The target is an anti-sigma factor from an Acidimicrobiia bacterium, or possibly one domain of it. The site is a face of β-strands and the loops at its edge, and the binder is a nanobody of 113 residues. All the structures and outcomes described here come from computer modelling, and none has been checked by experiment.

Target sequence: MPDAADSEHAVIRLDLPAHPRYVSAARVVAASLGAEAGLSVDELDDLRLGVGELVATLIDGAGPEARLGLAYTTNADAVTVTGAISGSSRHAEPDDLTRRILSAVTDTYELDGGSFSLTKTRGEF

Starting nanobody: QVQLVESGGGLVQPGRSLRLSCAASGYTSNILVMAWYRQAPGKQRELVASINIFGNIEYADSVKGRFTISRDNGKNTVYLQMNSLKPEDTAVYYCNVNNKRYWGQGTQVTVSS

Here is the predicted structure of the unmutated complex.
Amino acid sequence: MPDAADSEHAVIRLDLPAHPRYVSAARVVAASLGAEAGLSVDELDDLRLGVGELVATLIDGAGPEARLGLAYTTNADAVTVTGAISGSSRHAEPDDLTRRILSAVTDTYELDGGSFSLTKTRGEF
Amino acid sequence: QVQLVESGGGLVQPGRSLRLSCAASGYTSNILVMAWYRQAPGKQRELVASINIFGNIEYADSVKGRFTISRDNGKNTVYLQMNSLKPEDTAVYYCNVNNKRYWGQGTQVTVSS
């Protein structure tokens, strides 16, 4: 059998109420997968902050019945997090401070209406 | 980038059925939720049905028991089976992915004698 030890594609999915009390759960899962992908302490801090900002932006103004779906994908050197709101047609926009934070702490991110994606990649050292 | 193509609309008599489909292409991230909305003339766009990757399904009260949403495993395609159609179901139907702000042209459904 060919050796596939270079990476293992892990997917964790969460179905959460769209409520601020669950933002920390979203951050903790990201950090756990980031550690397995070899992210440094500083990169893990960046990842937690980016996930927190994006999740908070999505749930801002969401109705009480809205749900937040999250999918976490890893490979050997990166974590990608995708999130989407269901049960709400309202779309929050990040303010300038939030945009600056996201640009500083992620390698890439996208936020469009009720969904986001972000990626954080391990540095080479 | 992302493209959504709705199809399957048409003119039908009350009591008949239609099946709508929507293919999402250009999508490189996880599709967590797919949904059908509709907009009748002079009315606001309203949710008809949604389905997420966890199997949670939501229907508008006006379509429960008559409409069924489903998605195709292995394709980024969502379907809406519309049975027992009524004149009040007349609208342009739109699909949506991950609650994004992008809306295609939709597909017209007209239910009349």
């Amino acid at each position: 059998m060919p050796d596939a030890a270079d990476s293992e594609h892990a997917v964790i999915r969460l179905d959460l109420p769209a409520h601020p009390r669950y933002v920390s759960a979203a951050r903790v899962v990201a950090a756990s997968l980031g550690a397995e992908a070899g992210l440094s302490v500083d990169e893990l801090d960046d990842l937690r902050l980016g996930v927190g900002e994006l999740v908070a932006t999505l749930i801002d103004g969401a109705g009480p019945e809205a749900r937040l779906g999250l999918a976490y994908t890893t490979n050997a050197d990166a974590v990608t997090v995708t999130g989407a709101i269901s049960g709400s047609s309202r779309h929050a926009e990040p303010d300038d401070l939030t945009r600056r934070i996201l640009s500083a702490v992620t390698d890439t991110y996208e936020l469009d209406g009720g969904s986001f994606s972000l990626t954080k990649t391990r540095g080479e050292f | 980038q992302v493209q959504l193509v709705e199809s399957g609309g048409g003119l039908v008599q009350p009591g008949r059925s239609l099946r709508l489909s929507c293919a999402a292409s250009g999508y490189t991230s996880n599709i967590l939720v797919m949904a059908w909305y509709r907009q009748a003339p002079g009315k606001q766009r309203e949710l008809v049905a949604s389905i997420n990757i966890f199997g949670n399904i939501e229907y508008a009260d006006s379509v429960k028991g008559r409409f069924t949403i489903s998605r195709d495993n292995g394709k980024n395609t969502v379907y809406l089976q519309m049975n027992s159609l009524k004149p009040e179901d007349t609208a342009v139907y739109y699909c949506n992915v991950n609650n994004k702000r992008y809306w295609g042209q939709g597909t017209q459904v007209t239910v009349s004698s």

Numbering is sequential along each chain and follows no antibody scheme. The nanobody's CDR1 lies across the target's strands, CDR2 meets Arg13 to Asp15, and CDR3 reaches an acidic patch around Glu110 and Asp112. Each candidate is made by mutating the reference, which is the best design so far, and is compared with it.

The first candidate is L32I in CDR1, where the binder's leucine rests on the target's Leu70, Thr82, Gly83 and Ala84. Predicted affinity is much higher, and this becomes the reference. Ile32 keeps those contacts and adds Gly69 and Ala71. Glycine and alanine leave a shallow, open surface, which the β-branched shape of isoleucine probably covers better.

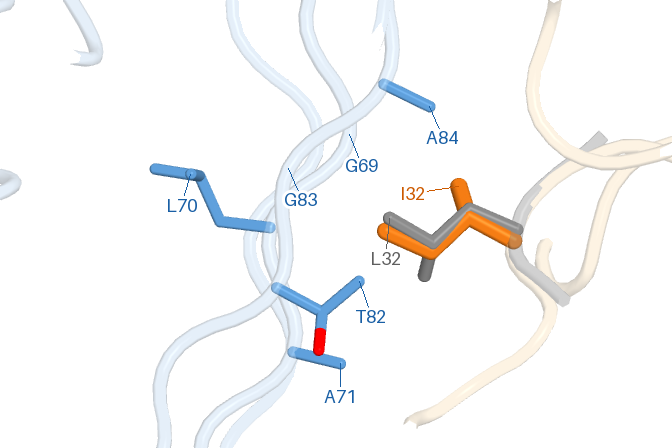
L32I near the target's Gly69 to Ala71 and Thr82 to Ala84, with the old side chain gray, the new one orange and target residues blue. The close-ups each come from a single predicted structure, whose polar contacts are dashed; the text counts only contacts that most of the models share.

In V33A+K100D, CDR1 loses a valine that grazes the target's Ala84, and CDR3 loses a lysine that forms a salt bridge with Glu110 and lies against Asp112. Computed binding goes down sharply, and the model cannot place the binder reliably. An aspartate may be repelled by the two target acids, though the smaller alanine could also contribute.

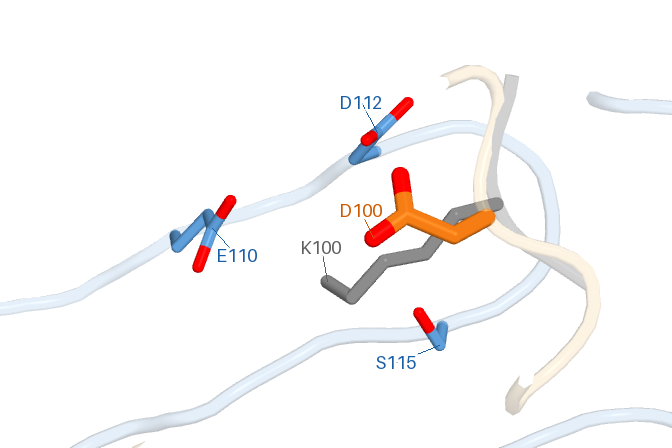
K100D overlaid on the reference pose, with the target's Glu110, Asp112 and Ser115.

F54W+N98F+K100Y+R101I changes CDR2's Phe54, which covers the target's Arg13, Leu14 and Asp15, along with much of CDR3. There, Asn98 touches Ala84 and bonds through its backbone to Ser115, while Lys100 and Arg101 pair with the target's Glu110 and Glu93. The candidate is far less likely to bind, by the model. No clear pose emerges. Putting bulky, uncharged groups against an acidic patch is a plausible cause, but no single mutation can be blamed.

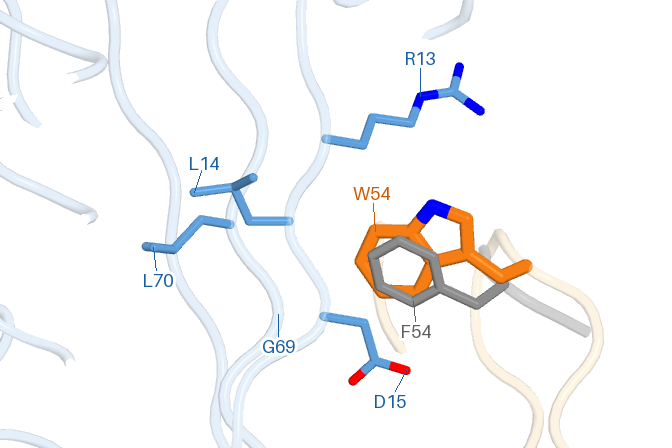
F54W overlaid on the reference pose, with the target's Arg13 to Asp15, Gly69 and Leu70.

F54I+N98D replaces the same ring over the target's Arg13 to Asp15 and the asparagine beside Ala84 and Ser115. The pair is predicted to diminish binding greatly, leaving the complex uncertain. Isoleucine lacks a flat aromatic face, and aspartate brings negative charge toward an acidic region, so either could be responsible.

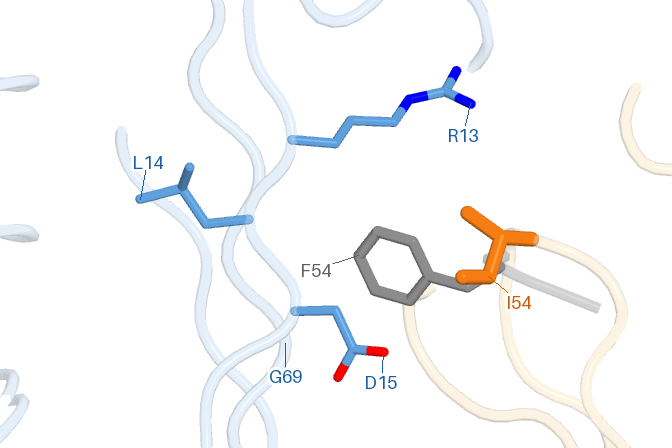
F54I overlaid on the reference pose, with the target's Arg13 to Asp15 and Gly69.

N30H+K100N alters CDR1's Asn30, which touches the target's Ala71 and Thr82 and hydrogen-bonds to Thr73, together with the lysine that pairs with Glu110. Computed binding goes up, and both mutations enter the reference. His30 lies on Ala71, Asn100 stays against Asp112, and the binder's Asn98 gains side contact with Ser115. With a hydrogen bond and a salt bridge gone, the contacts do not readily explain the gain. The lysine, at least, is dispensable in this combination.

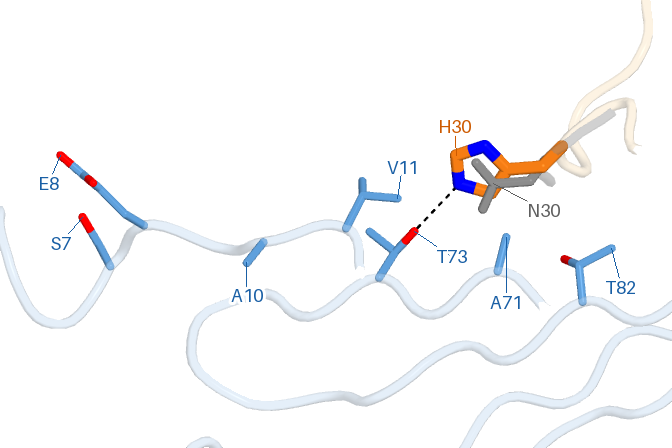
N30H among target residues including Val11, Ala71, Thr73 and Thr82.

I32L+V33I+N99F+R101K changes the CDR1 pair that covers the strands from the target's Gly69 to Ser86. It also replaces Asn99, which hydrogen-bonds to His91 and the backbones of Ile85, Ser88 and Gly114, and Arg101, which pairs with Glu93. Predicted affinity is far lower, with no dependable pose. The reversal at position 32 probably gives up the earlier gain, and phenylalanine cannot make asparagine's side-chain hydrogen bonds, though the effects cannot be separated.

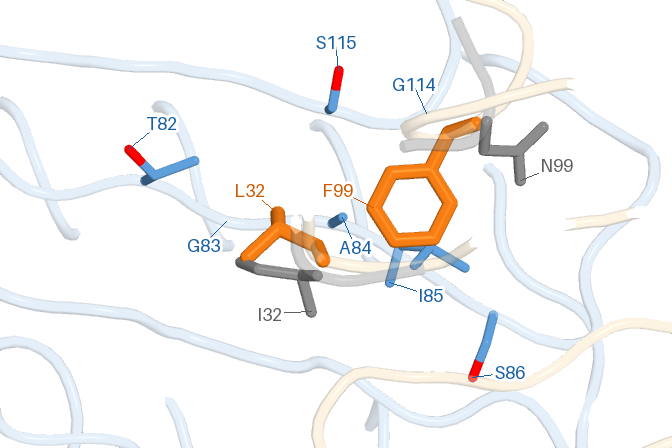
N99F and I32L overlaid on the reference pose, with the target's Thr82 to Ser86, Gly114 and Ser115.

With I32W+I53R, the residues replaced are Ile32, on the small side chains of the target's strands, and CDR2's Ile53, which leans on Arg13. This is expected to hurt badly, and the model settles on no binding mode. Tryptophan may be too large for the space, and the new arginine would face another positive charge.

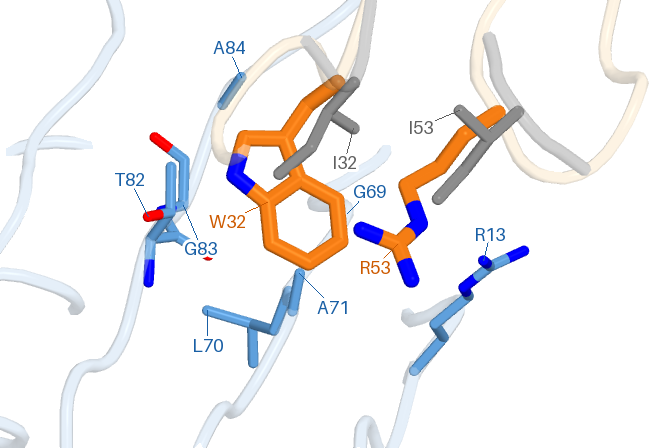
I32W and I53R overlaid on the reference pose, with the target's Arg13, Gly69 to Ala71 and Thr82 to Ala84.

F54V+R101K swaps the ring over the target's Arg13 to Asp15 and the arginine that meets Glu93, Asp112 and Gly113. By the model, the candidate is much less likely to bind and has no well-defined position. Valine would cover less of the strand, while lysine keeps the charge but offers fewer ways to hydrogen-bond. Either loss may matter.

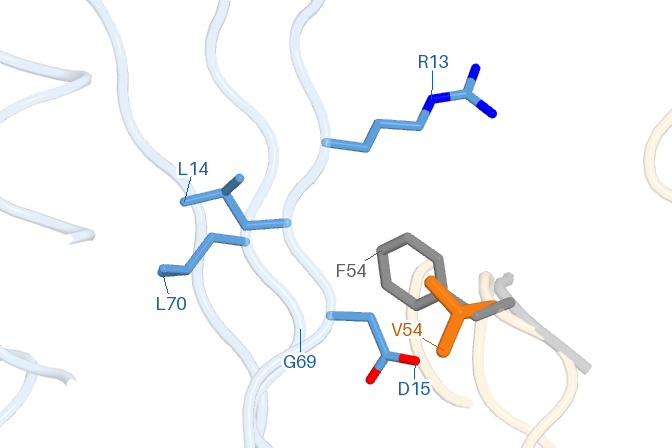
F54V overlaid on the reference pose, with the target's Arg13 to Asp15, Gly69 and Leu70.

V33I alone adds one carbon to a CDR1 side chain that sits against the target's Ala84 and Ser86. Computed binding drops steeply, and no trustworthy complex is found. With the rest of the binder as it stands, there may be too little room for the extra bulk.

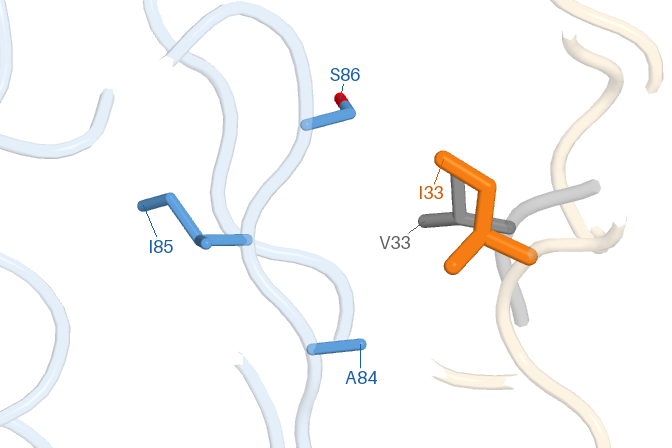
V33I beside the target's Ala84, Ile85 and Ser86.

H30S takes away the CDR1 ring resting on the target's Ala71. Predicted affinity is much lower. Ser30 touches Thr82 instead, and the binder's Ile32 picks up Ala71. Farther off, Glu58 in CDR2 loses its hydrogen bond to the target's Gly87, and Asn99 loses those to Ile85 and His91. This suggests that a larger side chain at position 30 helps seat the whole binder.

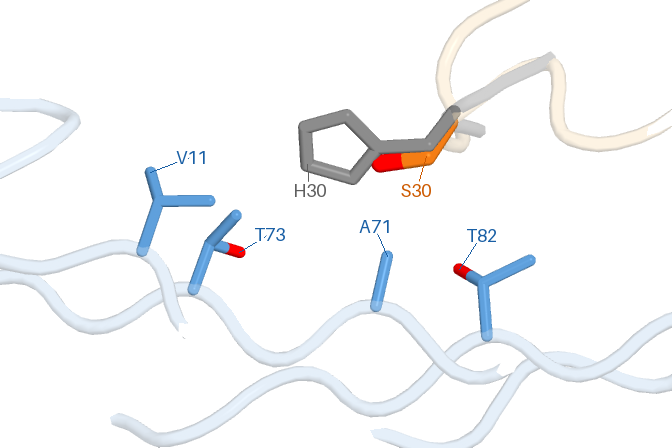
H30S with the target's Val11, Ala71, Thr73 and Thr82.

I32T keeps the β-branch of the residue covering the target's Gly69, Leu70 and Thr82 to Ala84, but makes it smaller and polar. The mutation is predicted to diminish binding severely, and the placement becomes unreliable. Branching alone appears insufficient, and the patch probably needs isoleucine's nonpolar bulk too.

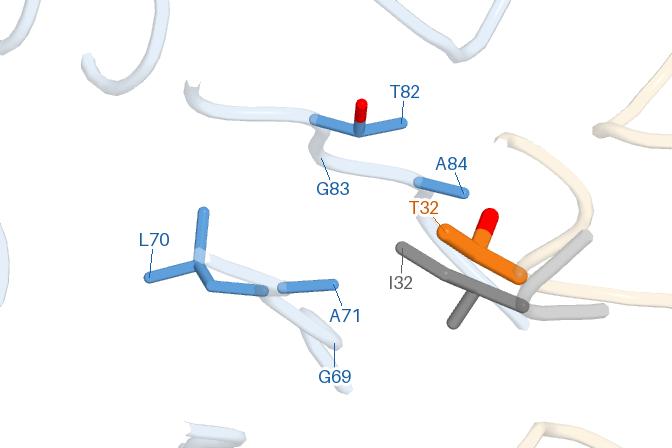
I32T overlaid on the reference pose, with the target's Gly69 to Ala71 and Thr82 to Ala84.

I32S+F54H puts polar residues in place of that isoleucine and the phenylalanine over the target's Arg13 to Asp15. Computed binding goes far down, without a convincing pose. Given the threonine result, serine could account for this, so little is learned about histidine at position 54.

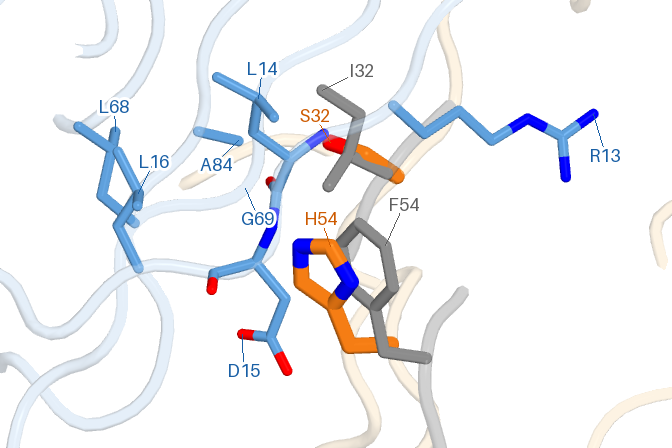
I32S and F54H overlaid on the reference pose, with target residues including Arg13 to Leu16, Gly69 and Ala84.

N99S shortens the CDR3 residue that hydrogen-bonds to the target's Ile85, Ser88, His91 and Gly114. Predicted affinity is lower. Ser99 holds on to Ile85 and Gly114 but loses Ser88 and His91. The binder's Glu58 also releases Gly87, and Asn98 fits less closely on Ser115. Serine is probably too short to span the loops as the amide does.

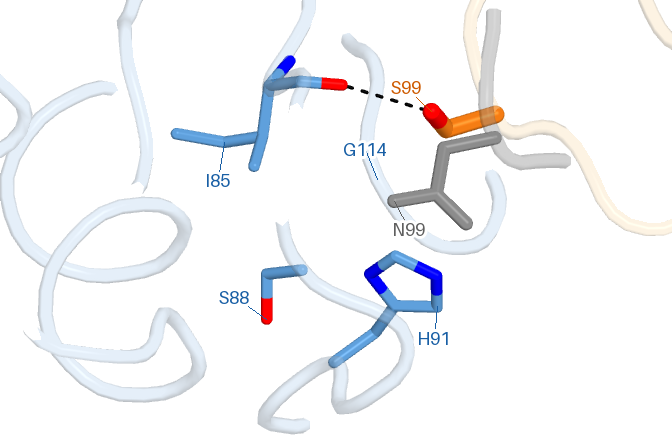
N99S with the target's Ile85, Ser88, His91 and Gly114.

I32W+E58Y+N98T+R101K touches all three CDRs: Ile32 on the target's strands, Glu58 bonded to the backbone of Gly87, Asn98 at Ala84 and Ser115, and Arg101 paired with Glu93. The set is expected to hurt greatly, and the model offers no firm arrangement. Crowding by Trp32 is again a possibility, but so is the loss of polar contacts.

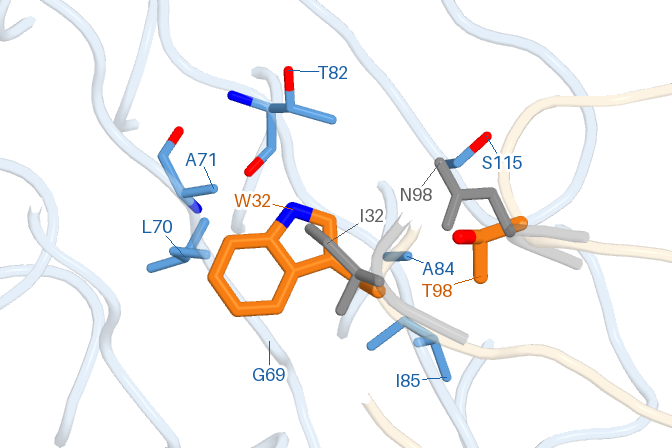
I32W and N98T overlaid on the reference pose, with target residues including Gly69 to Ala71, Ala84 and Ser115.

S50T adds a methyl group to a CDR2 serine that makes no lasting contact with the target. The candidate is far less likely to bind, by the model, and its pose is unresolved. The contacts give no explanation, although the methyl might disturb the binder's own loop packing.

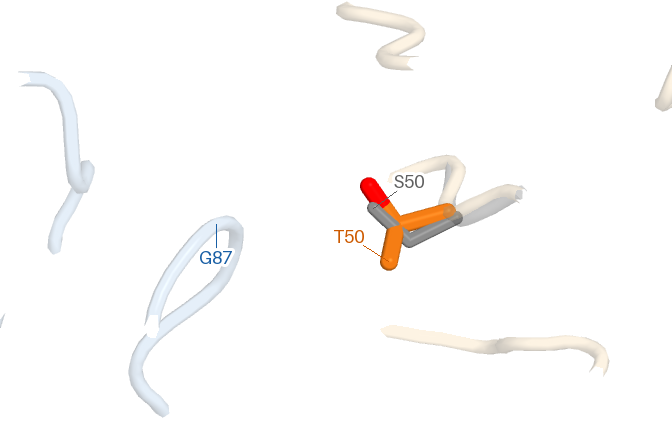
S50T overlaid on the reference pose, with the target's Gly87.

I53V+N100G trims the binder side chains lying on the target's Arg13 and Asp112. Predicted affinity is about the same, so the reference stays. Val53 only brushes Arg13, Gly100 makes no regular contact, and the binder shifts. In CDR1, Tyr27 now hydrogen-bonds to the target's Thr73, the Ser29 backbone bonds to Arg13, and His30 reaches Tyr72. These gains may offset the contacts lost between Val33 and Ser86, Asn56 and Asp15, and Asn98 and Ala84.

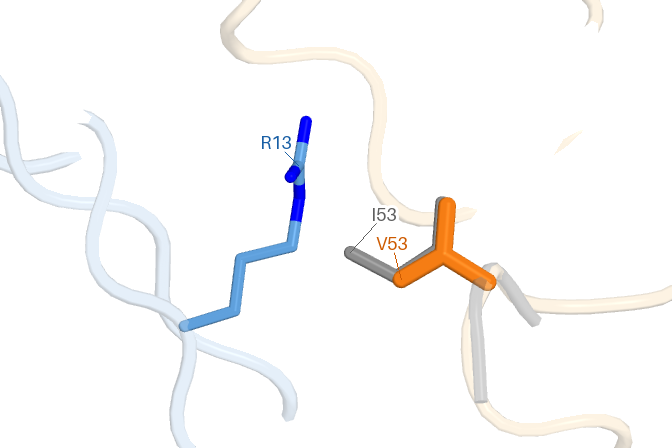
I53V beside the target's Arg13.

S29L enlarges a CDR1 serine that lightly touches the target's Thr82 and Ser117. Computed binding goes down a long way. Leu29 finds no stable partner, while the binder's Val33 leaves Ser86, Asn98 loosens against Ser115, and Asn99 loses its bond to Ser88. The nonpolar bulk seems to unsettle the interface without adding to it.

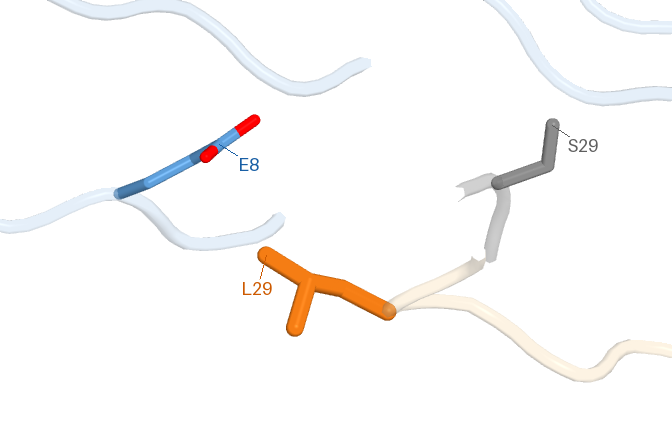
S29L with the earlier binder overlaid on the new pose, and the target's Glu8.

Y27K+S29D+V33I+F54W changes Tyr27, which has no consistent target contact, Ser29 near the target's Thr82 and Ser117, Val33 on Ala84 and Ser86, and Phe54 over Arg13 to Asp15. The combination is predicted to boost binding and becomes the reference.

The pose shifts. Asp29 forms a salt bridge and a backbone hydrogen bond with the target's Arg13, and touches Val11 and Thr73. Trp54 keeps the old ring's contacts and adds Gly69, Ile33 retains Ala84 and Ser86, and Lys27 stays free. The binder's His30 spreads onto Tyr72, Thr80 and Val81, while Asn56 releases Asp15, Asn99 releases Ser88, and Asn98 loosens against Ser115. The new charge pair is a plausible contributor, but no mutation can take the credit alone. Since V33I by itself lowers computed binding, the shift may be what makes room for it.

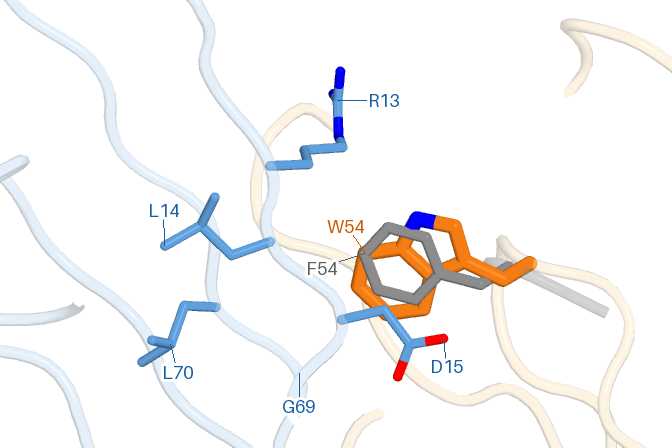
F54W with the target's Arg13 to Asp15, Gly69 and Leu70.

This candidate, carrying Y27K+S29D+N30H+L32I+V33I+F54W+K100N, is the best overall. Its predicted affinity is far higher than that of the starting nanobody, and its interface is modelled with confidence.

Final nanobody: QVQLVESGGGLVQPGRSLRLSCAASGKTDHIIIMAWYRQAPGKQRELVASINIWGNIEYADSVKGRFTISRDNGKNTVYLQMNSLKPEDTAVYYCNVNNNRYWGQGTQVTVSS

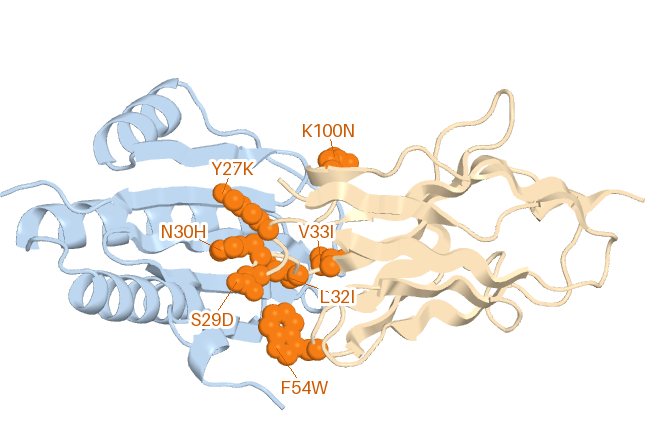
The final complex, with the target pale blue, the binder pale orange and the side chains that differ from the start as orange spheres.

Against this target, the predictions favor a binder whose CDR1 fits closely on the strands. Position 32 is the clearest case, with isoleucine covering the target's Gly69 to Ala71 and Thr82 to Ala84 better than leucine or threonine. His30 lies alongside and, in the final model, hydrogen-bonds to Ala71, Thr73 and Thr82. Around the target's Arg13, the favored set is an acid at binder position 29, a modest aliphatic residue at 53 and a large aromatic at 54.

At the loop edge, the models favor keeping the binder's polar residues: Glu58 bonded to Gly87, Asn98 to Ser115, Asn99 to Ile85 and Gly114, and Arg101 paired with a target acid, which is Glu110 in the final pose. Position 100 tolerates a small neutral residue.

The predictions argue against serine at binder positions 30 or 99, leucine at 29, and threonine at 32 or 50. Tryptophan at 32, arginine facing Arg13, and acids or bulky nonpolar groups in CDR3 are also suspect, though they appear only in combinations. Isoleucine at 33 is favored only with its accompanying mutations, so it should not be transferred alone.